# Designing a minibinder for ribonuclease P protein component 4

The target is ribonuclease P protein component 4 from Nitrososphaerota.

Target sequence: MRVPRAQQKALARSRVKILLAKAVETAKEDPELAQRQAAIARRIILRYNIRLPYSEKRLFCHGCKRLLIPGVNARVRLGHRPKAVKITCLECGHIYRKILSTGKDVAIAVDRR

Starting binder: MKSEKEKKRIRRILETLEEILEEELKNDSGDLRDLVEFVIDYLNSFKNFDDEVFDFLKEEMLEAIKNKSLEESIEILLNFAEEILNQ

Structure prediction before any mutation:
């Protein structure tokens, strides 16, 4: 009863999607559970070499690989010159910036260390 | 014995597993051995079984779903998960 590789990857993708959605849903109330669910998802991603859409890829700190949870393990600050959102992972210090402008033409700059 | 916080956590762990398995039922995935592998690995992430317990539970799950439909197998595995998480 072996399934084709593509079907295995599709099943794995579905599991990852649900795990991450549930982790985000519970992140503030039970951050420990959310981190475990995200870690399970990450193991599946690595095992099956799954490519994540941007909306899911951005959930993880690329420095320490943990789920970014604003107000728990990530600090969010608003900048004014220029208007920007700065997100700092408090576990490893990695910093993300999104410059806010009047148009949709400004790309997000990620500051890596 | 379990706190209300821990009971709520267990319900969320089970809810997540149920949602995953129901989605696979909708897609008629069909690989029951892979399903058992996922379920036991998922539970192990919370229970940290030693190797002997892990292997025992995996074989019990495989035997219980032998010759069962996907729908029947999902129900059986969810009952196993609930029992194990409430230990």
């Amino acid at each position: 009863m072996r399934v084709p590789r593509a079907q295995q990857k599709a099943l794995a993708r579905s599991r990852v999607k649900i795990l991450l959605a549930k982790a985000v849903e519970t992140a503030k109330e039970d951050p420990e559970l959310a981190q475990r669910q995200a870690a399970i998802a990450r193991r599946i991603i690595l095992r099956y070499n799954i490519r994540l859409p941007y909306s899911e890829k951005r959930l993880f700190c690329h420095g320490c690989k943990r789920l970014l949870i604003p107000g728990v393990n990530a600090r969010v600050r608003l900048g004014h010159r220029p208007k920007a959102v700065k997100i700092t992972c408090l576990e490893c210090g990695h910093i993300y910036r999104k410059i806010l402008s009047t148009g949709k033409d400004v790309a997000i700059a990620v500051d890596r260390r | 014995m379990k706190s209300e916080k821990e009971k709520k956590r267990i319900r969320r762990i089970l809810e997540t597993l149920e949602e995953i398995l129901e989605e696979e039922l909708k897609n008629d995935s069909g690989d029951l051995r892979d399903l058992v592998e996922f379920v036991i690995d998922y539970l192990n992430s919370f229970k940290n079984f030693d190797d002997e317990v892990f292997d025992f539970l995996k074989e019990e799950m495989l035997e219980a779903i032998k010759n069962k439909s996907l729908e029947e197998s999902i129900e059986i595995l969810l009952n196993f998960a609930e029992e194990i998480l409430n230990q």

All structures and outcomes here are a model's predictions, plausible but not checked by experiment.

## Step 1: Arg9→His + Thr16→Gly + Ile20→Val

Q: Binder Arg9 forms salt bridges with target Asp30 and Glu32, Thr16 hydrogen-bonds to target Gln37, and Ile20 rests against target Arg15, Ile18 and Leu19. What do smaller residues do here?

A: The modelled interface deteriorates sharply, leaving no reliable pose. Lost charge, hydrogen bonding and packing could all contribute.

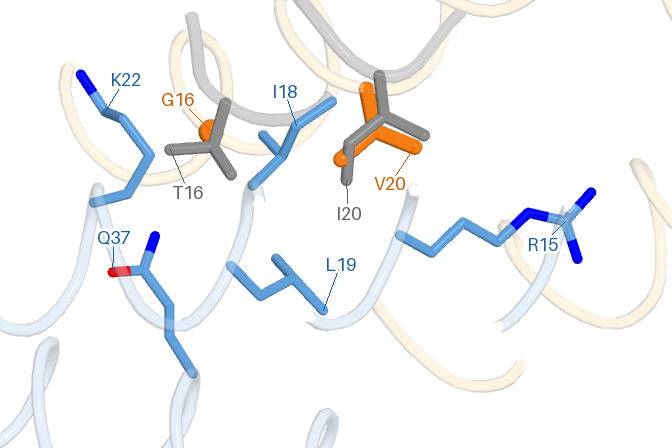
Ile20→Val and Thr16→Gly near target Arg15, Ile18, Leu19, Lys22 and Gln37, with old side chains gray, new ones orange and target residues blue. In every panel, a dashed line is a polar contact in that particular model; only those that persist from model to model count as bonds in the text.

## Step 2: Ile13→Met + Thr16→Met + Phe38→Gln

Q: Binder Ile13 touches target Leu33, Thr16 meets target Lys22 and Gln37, and Phe38 lies against target Arg15 and Ile44. How do flexible replacements fare?

A: The variant is a much poorer predicted binder and cannot be placed confidently. Losing Thr16's hydroxyl or Phe38's ring may matter.

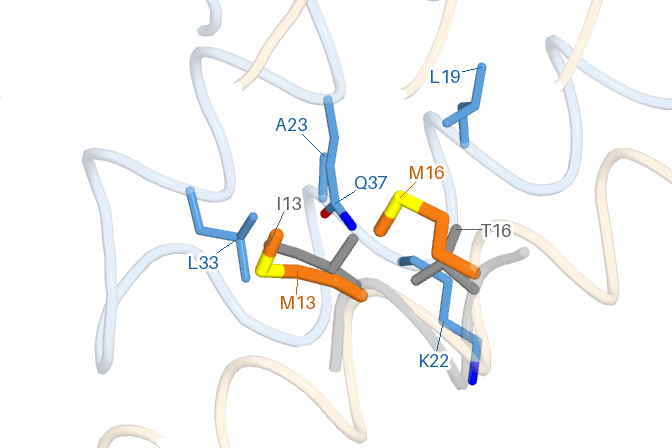
Thr16→Met and Ile13→Met, overlaid on the earlier pose, near target Leu19, Lys22, Leu33 and Gln37.

## Step 3: Asp34→Tyr + Tyr42→Met

Q: Binder Asp34 pairs with target Arg15, while Tyr42 covers target Leu19 and Ile40. What follows when both change?

A: The pair is computed to be strongly unfavorable, with no dependable pose. Removing either the negative charge or the ring at 42 could explain this.

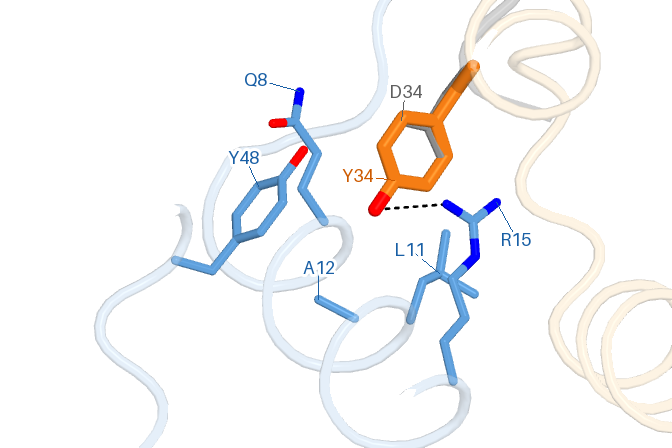
Asp34→Tyr near target Leu11, Arg15 and Tyr48.

## Step 4: Ile13→Val + Glu24→Asp + Phe38→Leu

Q: Binder Ile13 contacts target Leu33, Glu24 reaches target Leu11 and Arg15, and Phe38 meets target Arg15 and Ile44. What is the effect of these conservative substitutions?

A: The modelled interface deteriorates severely, and the binder's position becomes uncertain. Each replacement is smaller, suggesting that reach and shape matter alongside chemistry.

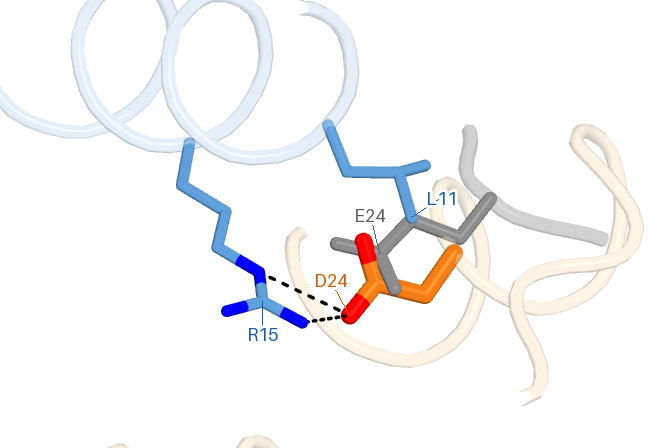
Glu24→Asp beside target Leu11 and Arg15.

## Step 5: Arg12→Glu + Glu19→Arg + Asp34→Ser

Q: Binder Arg12, Glu19 and Asp34 form salt bridges with target Glu29, Lys22 and Arg15, respectively. What happens when these charges change?

A: This is a far poorer predicted binder. Glu12 pairs with target Lys22, abandoning Thr26, Glu29 and Leu33. Binder Arg19 keeps only its contact with target Ile18, and Ser34 hydrogen-bonds to target Arg15. The new interactions apparently cannot replace the original charge pairs.

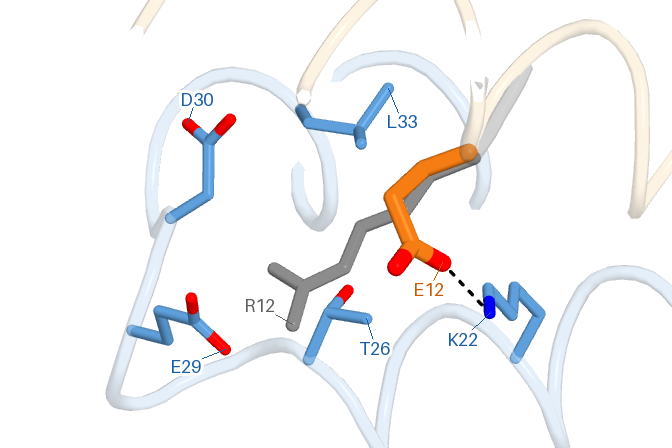
Arg12→Glu with target Lys22, Thr26, Glu29, Asp30 and Leu33.

## Step 6: Ser29→Ile + Asp41→Glu

Q: Binder Ser29, in a loop, touches target Leu11 and makes a backbone hydrogen bond to target Gln7. Asp41, in helix 2, only grazes target Arg43. How do larger residues compare?

A: Predicted binding is about the same, and the starting design stays. Ile29 leans on target Gln7 and Leu11, and Glu41 forms a salt bridge with target Arg47. Losing the hydrogen bond, and binder Tyr42's contact with target Leu19, may offset these gains.

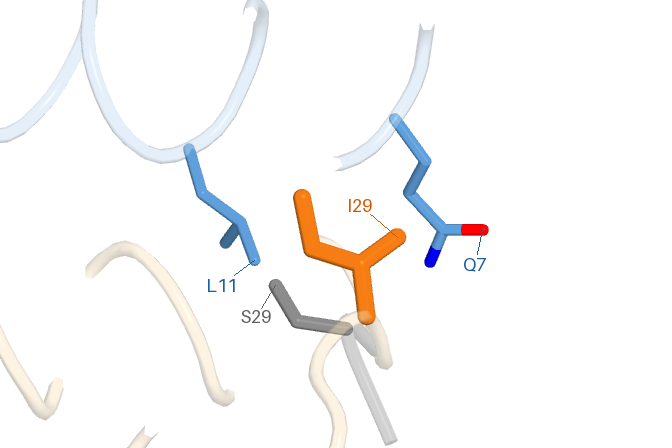
Ser29→Ile beside target Gln7 and Leu11.

## Step 7: Arg9→Gln + Glu19→Arg + Ile20→Met

Q: Binder Arg9 pairs with target Asp30 and Glu32, Glu19 pairs with target Lys22, and Ile20 sits against target Arg15, Ile18 and Leu19. What does this combination do?

A: It is computed to be very unfavorable, yielding no trustworthy pose. Gln9 cannot form salt bridges, and Arg19 may repel target Lys22.

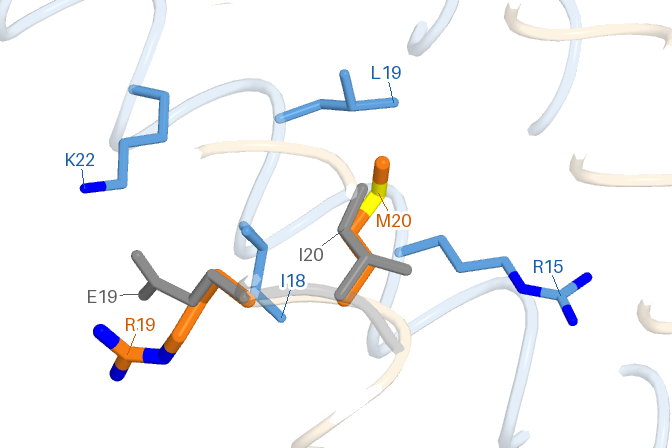
Ile20→Met and Glu19→Arg near target Arg15, Ile18, Leu19 and Lys22.

## Step 8: Arg9→Glu + Arg12→Tyr + Ile13→Leu

Q: All three original residues touch target Leu33, and the arginines pair with target Glu29, Asp30 and Glu32. How does the interface respond?

A: The modelled interface deteriorates drastically, with no convincing placement. Putting a negative charge in place of positive ones near this acidic patch is a likely cause.

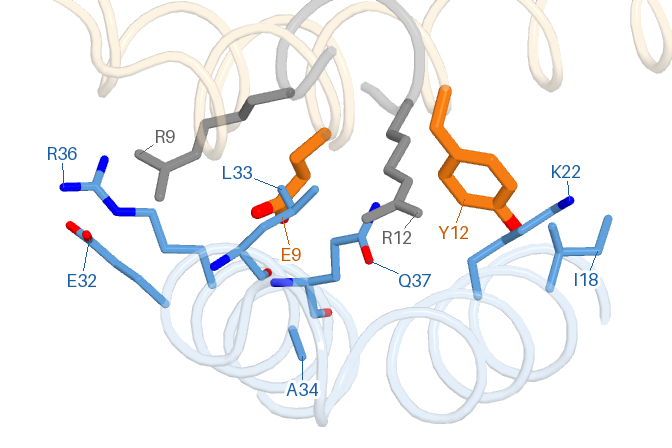
Arg12→Tyr and Arg9→Glu, overlaid on the earlier pose, near target Lys22, Glu32, Leu33, Arg36 and Gln37.

## Step 9: Asp41→Glu + Glu60→Met

Q: Binder Asp41 brushes target Arg43, and Glu60, in helix 3, has no steady target contact. What comes of changing them together?

A: The modelled interface improves, and both substitutions enter the best design so far. Glu41 reaches target Arg47, Met60 makes no stable contact, and binder Asp34 gains a hydrogen bond to target Tyr48. Glutamate's extra length plausibly helps, but its salt bridge brought no net gain in step 6, so the credit is uncertain.

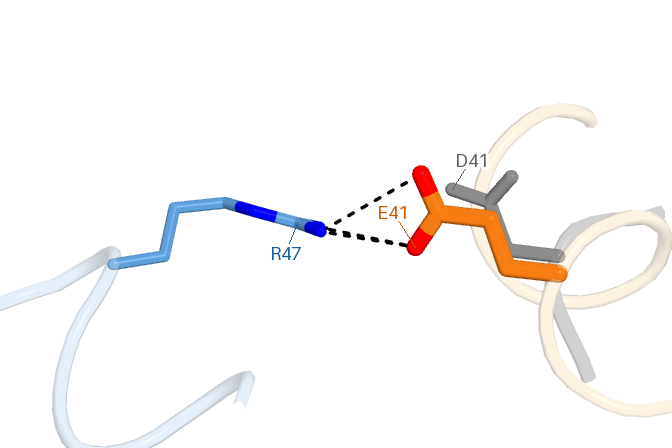
Asp41→Glu with target Arg47.

## Step 10: Lys8→Arg + Asp28→Gly

Q: Binder Lys8 lies against target Glu29 in a salt bridge, while loop residue Asp28 has no steady partner on the target. What do these substitutions do?

A: Predicted binding hardly changes, and neither is kept. Arg8 retains the salt bridge, probably because the charge is preserved, and Gly28 remains uninvolved.

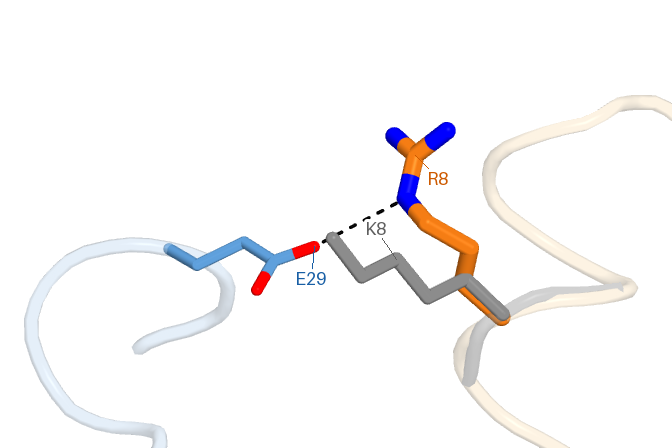
Lys8→Arg with target Glu29.

## Step 11: Ser29→Ile + Ser45→Gly

Q: Binder Ser29 now hydrogen-bonds to target Gln7. Ser45 touches target Ile40 and makes a backbone hydrogen bond to target Arg36. How does the variant fare?

A: It is a poorer predicted binder and is dropped. Ile29 contacts target Leu11, while Gly45 only skims target Arg36, Ile40 and Arg43. Lost hydrogen bonds may contribute, though contacts also change elsewhere.

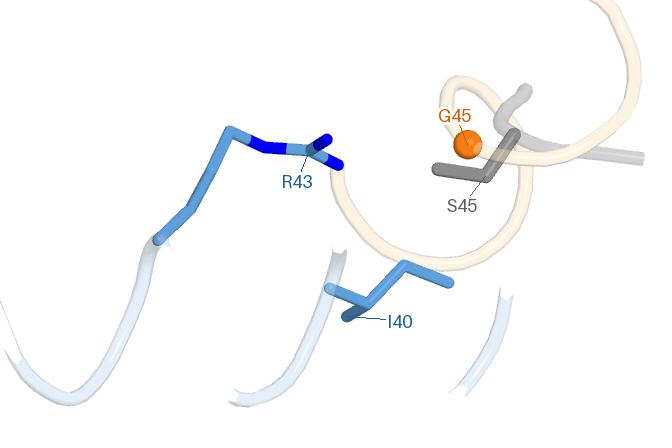
Ser45→Gly near target Ile40 and Arg43.

## Step 12: Ser45→Gly + Asp50→Ser + Phe56→Arg

Q: Binder Ser45 meets target Arg36 and Ile40, whereas Asp50 and Phe56 have no steady target contacts. What is the result of replacing all three?

A: The combination is computed to be favorable, and all three join the best design so far. Gly45 scarcely touches the target, and Ser50 and Arg56 make no lasting contact. Binder Arg9 regains target Leu33 and Ile20 regains target Arg15, but both also did so in step 11. The contacts do not explain the gain.

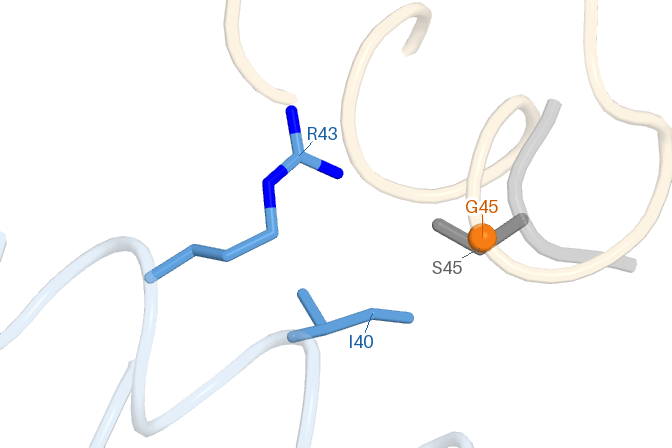
Ser45→Gly beside target Ile40 and Arg43.

## Step 13: Lys7→Leu + Ser29→Ile

Q: Binder Lys7 has no steady target contact, and Ser29 now just rests on target Leu11. What do hydrophobic replacements do?

A: The modelled interface is about as good as before, so neither is adopted. Leu7 stays uninvolved, and Ile29 touches target Gln7 and Leu11, apparently adding little.

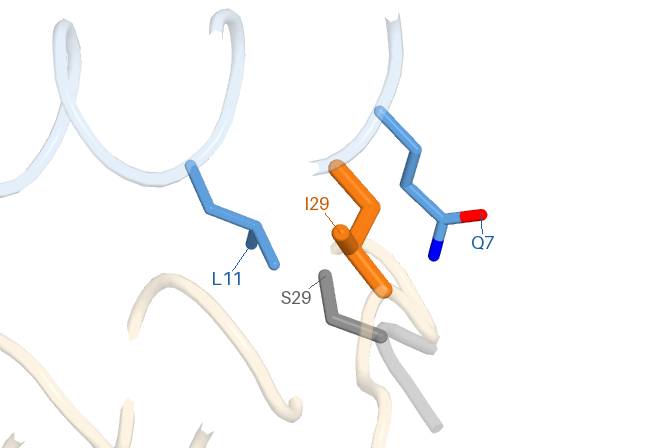
Ser29→Ile near target Gln7 and Leu11.

## Step 14: Asp34→Lys + Gly45→Arg

Q: Binder Asp34 pairs with target Arg15, and Gly45 lies lightly against target Arg36 and Ile40. How are positive charges received here?

A: The result is a much poorer predicted binder with a shifted pose. Lys34 loses steady target contact, and Arg45 presses on target Ile40 and Arg43. The broken salt bridge and repulsion from Arg43 probably both count.

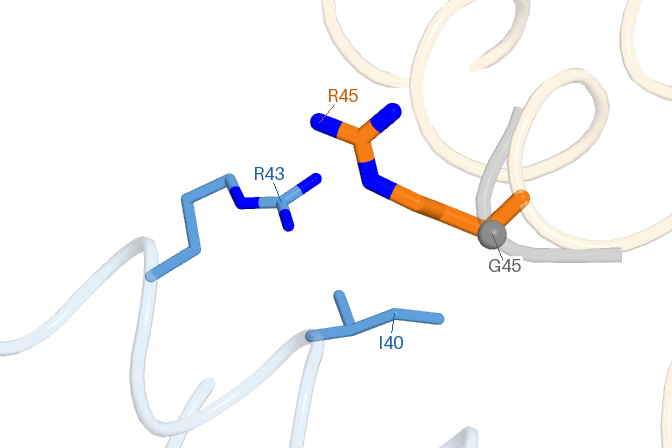
Gly45→Arg with target Ile40 and Arg43.

## Step 15: Glu19→Ala + Ser29→Ile

Q: Binder Glu19 touches target Ile18 and pairs with target Lys22, while Ser29 contacts target Leu11. What follows from making both nonpolar?

A: Predicted binding holds roughly level, and neither substitution is retained. Ala19 only brushes its former partners, while Ile29 meets target Gln7 and Leu11. The salt bridge to Lys22 therefore seems dispensable.

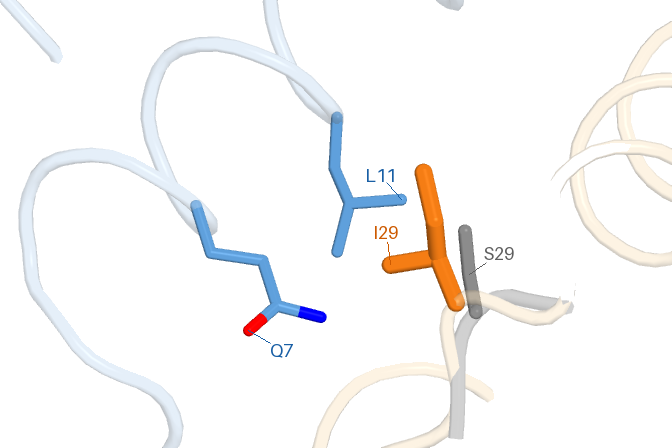
Ser29→Ile with target Gln7 and Leu11.

## Step 16: Lys8→Arg + Ser29→Ile

Q: Binder Lys8 pairs with target Glu29, and Ser29 touches target Leu11. How do these substitutions behave together?

A: They are computed to be roughly neutral and are not kept. Arg8 only grazes target Glu29, Ile29 stays on target Leu11, and binder Asp34 hydrogen-bonds to target Tyr48. Both substituted positions appear tolerant.

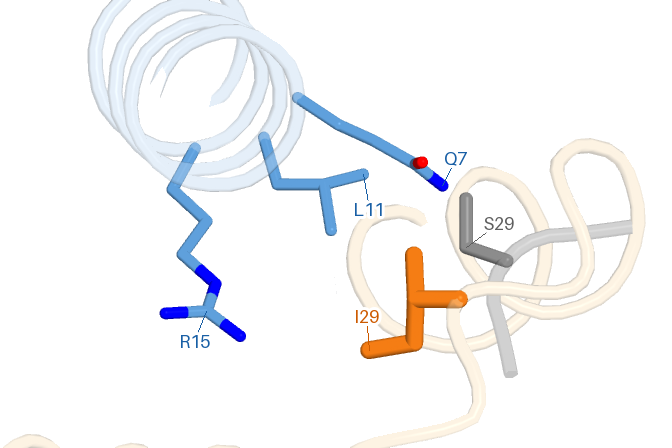
Ser29→Ile near target Gln7, Leu11 and Arg15.

## The final design

The best design overall comes from step 12 and carries Asp41→Glu + Ser45→Gly + Asp50→Ser + Phe56→Arg + Glu60→Met. It is a better predicted binder than the start, with a confidently modelled interface.

Final binder: MKSEKEKKRIRRILETLEEILEEELKNDSGDLRDLVEFVIEYLNGFKNFSDEVFDRLKEMMLEAIKNKSLEESIEILLNFAEEILNQ

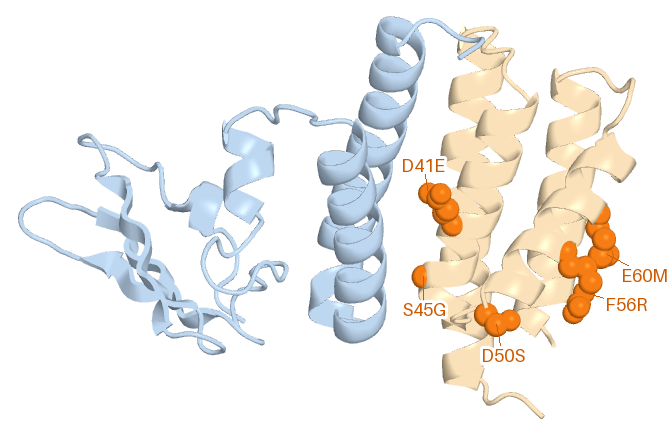
The final complex, with the target pale blue, the binder pale orange and side chains that differ from the start as orange spheres.

## What this target wants from a binder

The predictions favor matched charges around a hydrophobic center, although substitutions came in groups, so individual roles are inferred. Binder Arg9 and Arg12 suit the target's acidic Glu29, Asp30 and Glu32. Acidic residues suit binder positions 24 and 34, facing target Arg15, and Glu41 reaches target Arg47.

Binder Ile13, Ile20, Phe38, Tyr42 and Phe46 cover target Ile18, Leu19, Leu33, Ile40 and Ile44, while binder Thr16 supplies a hydrogen bond to target Gln37. Binder positions 8 and 29 allow some variety, 19 tolerates alanine, and 45 appears best kept small.

The predictions argue against removing the arginines at binder positions 9 and 12, shrinking or reshaping the central side chains, and placing positive charge at 19, 34 or 45, where the target is already basic.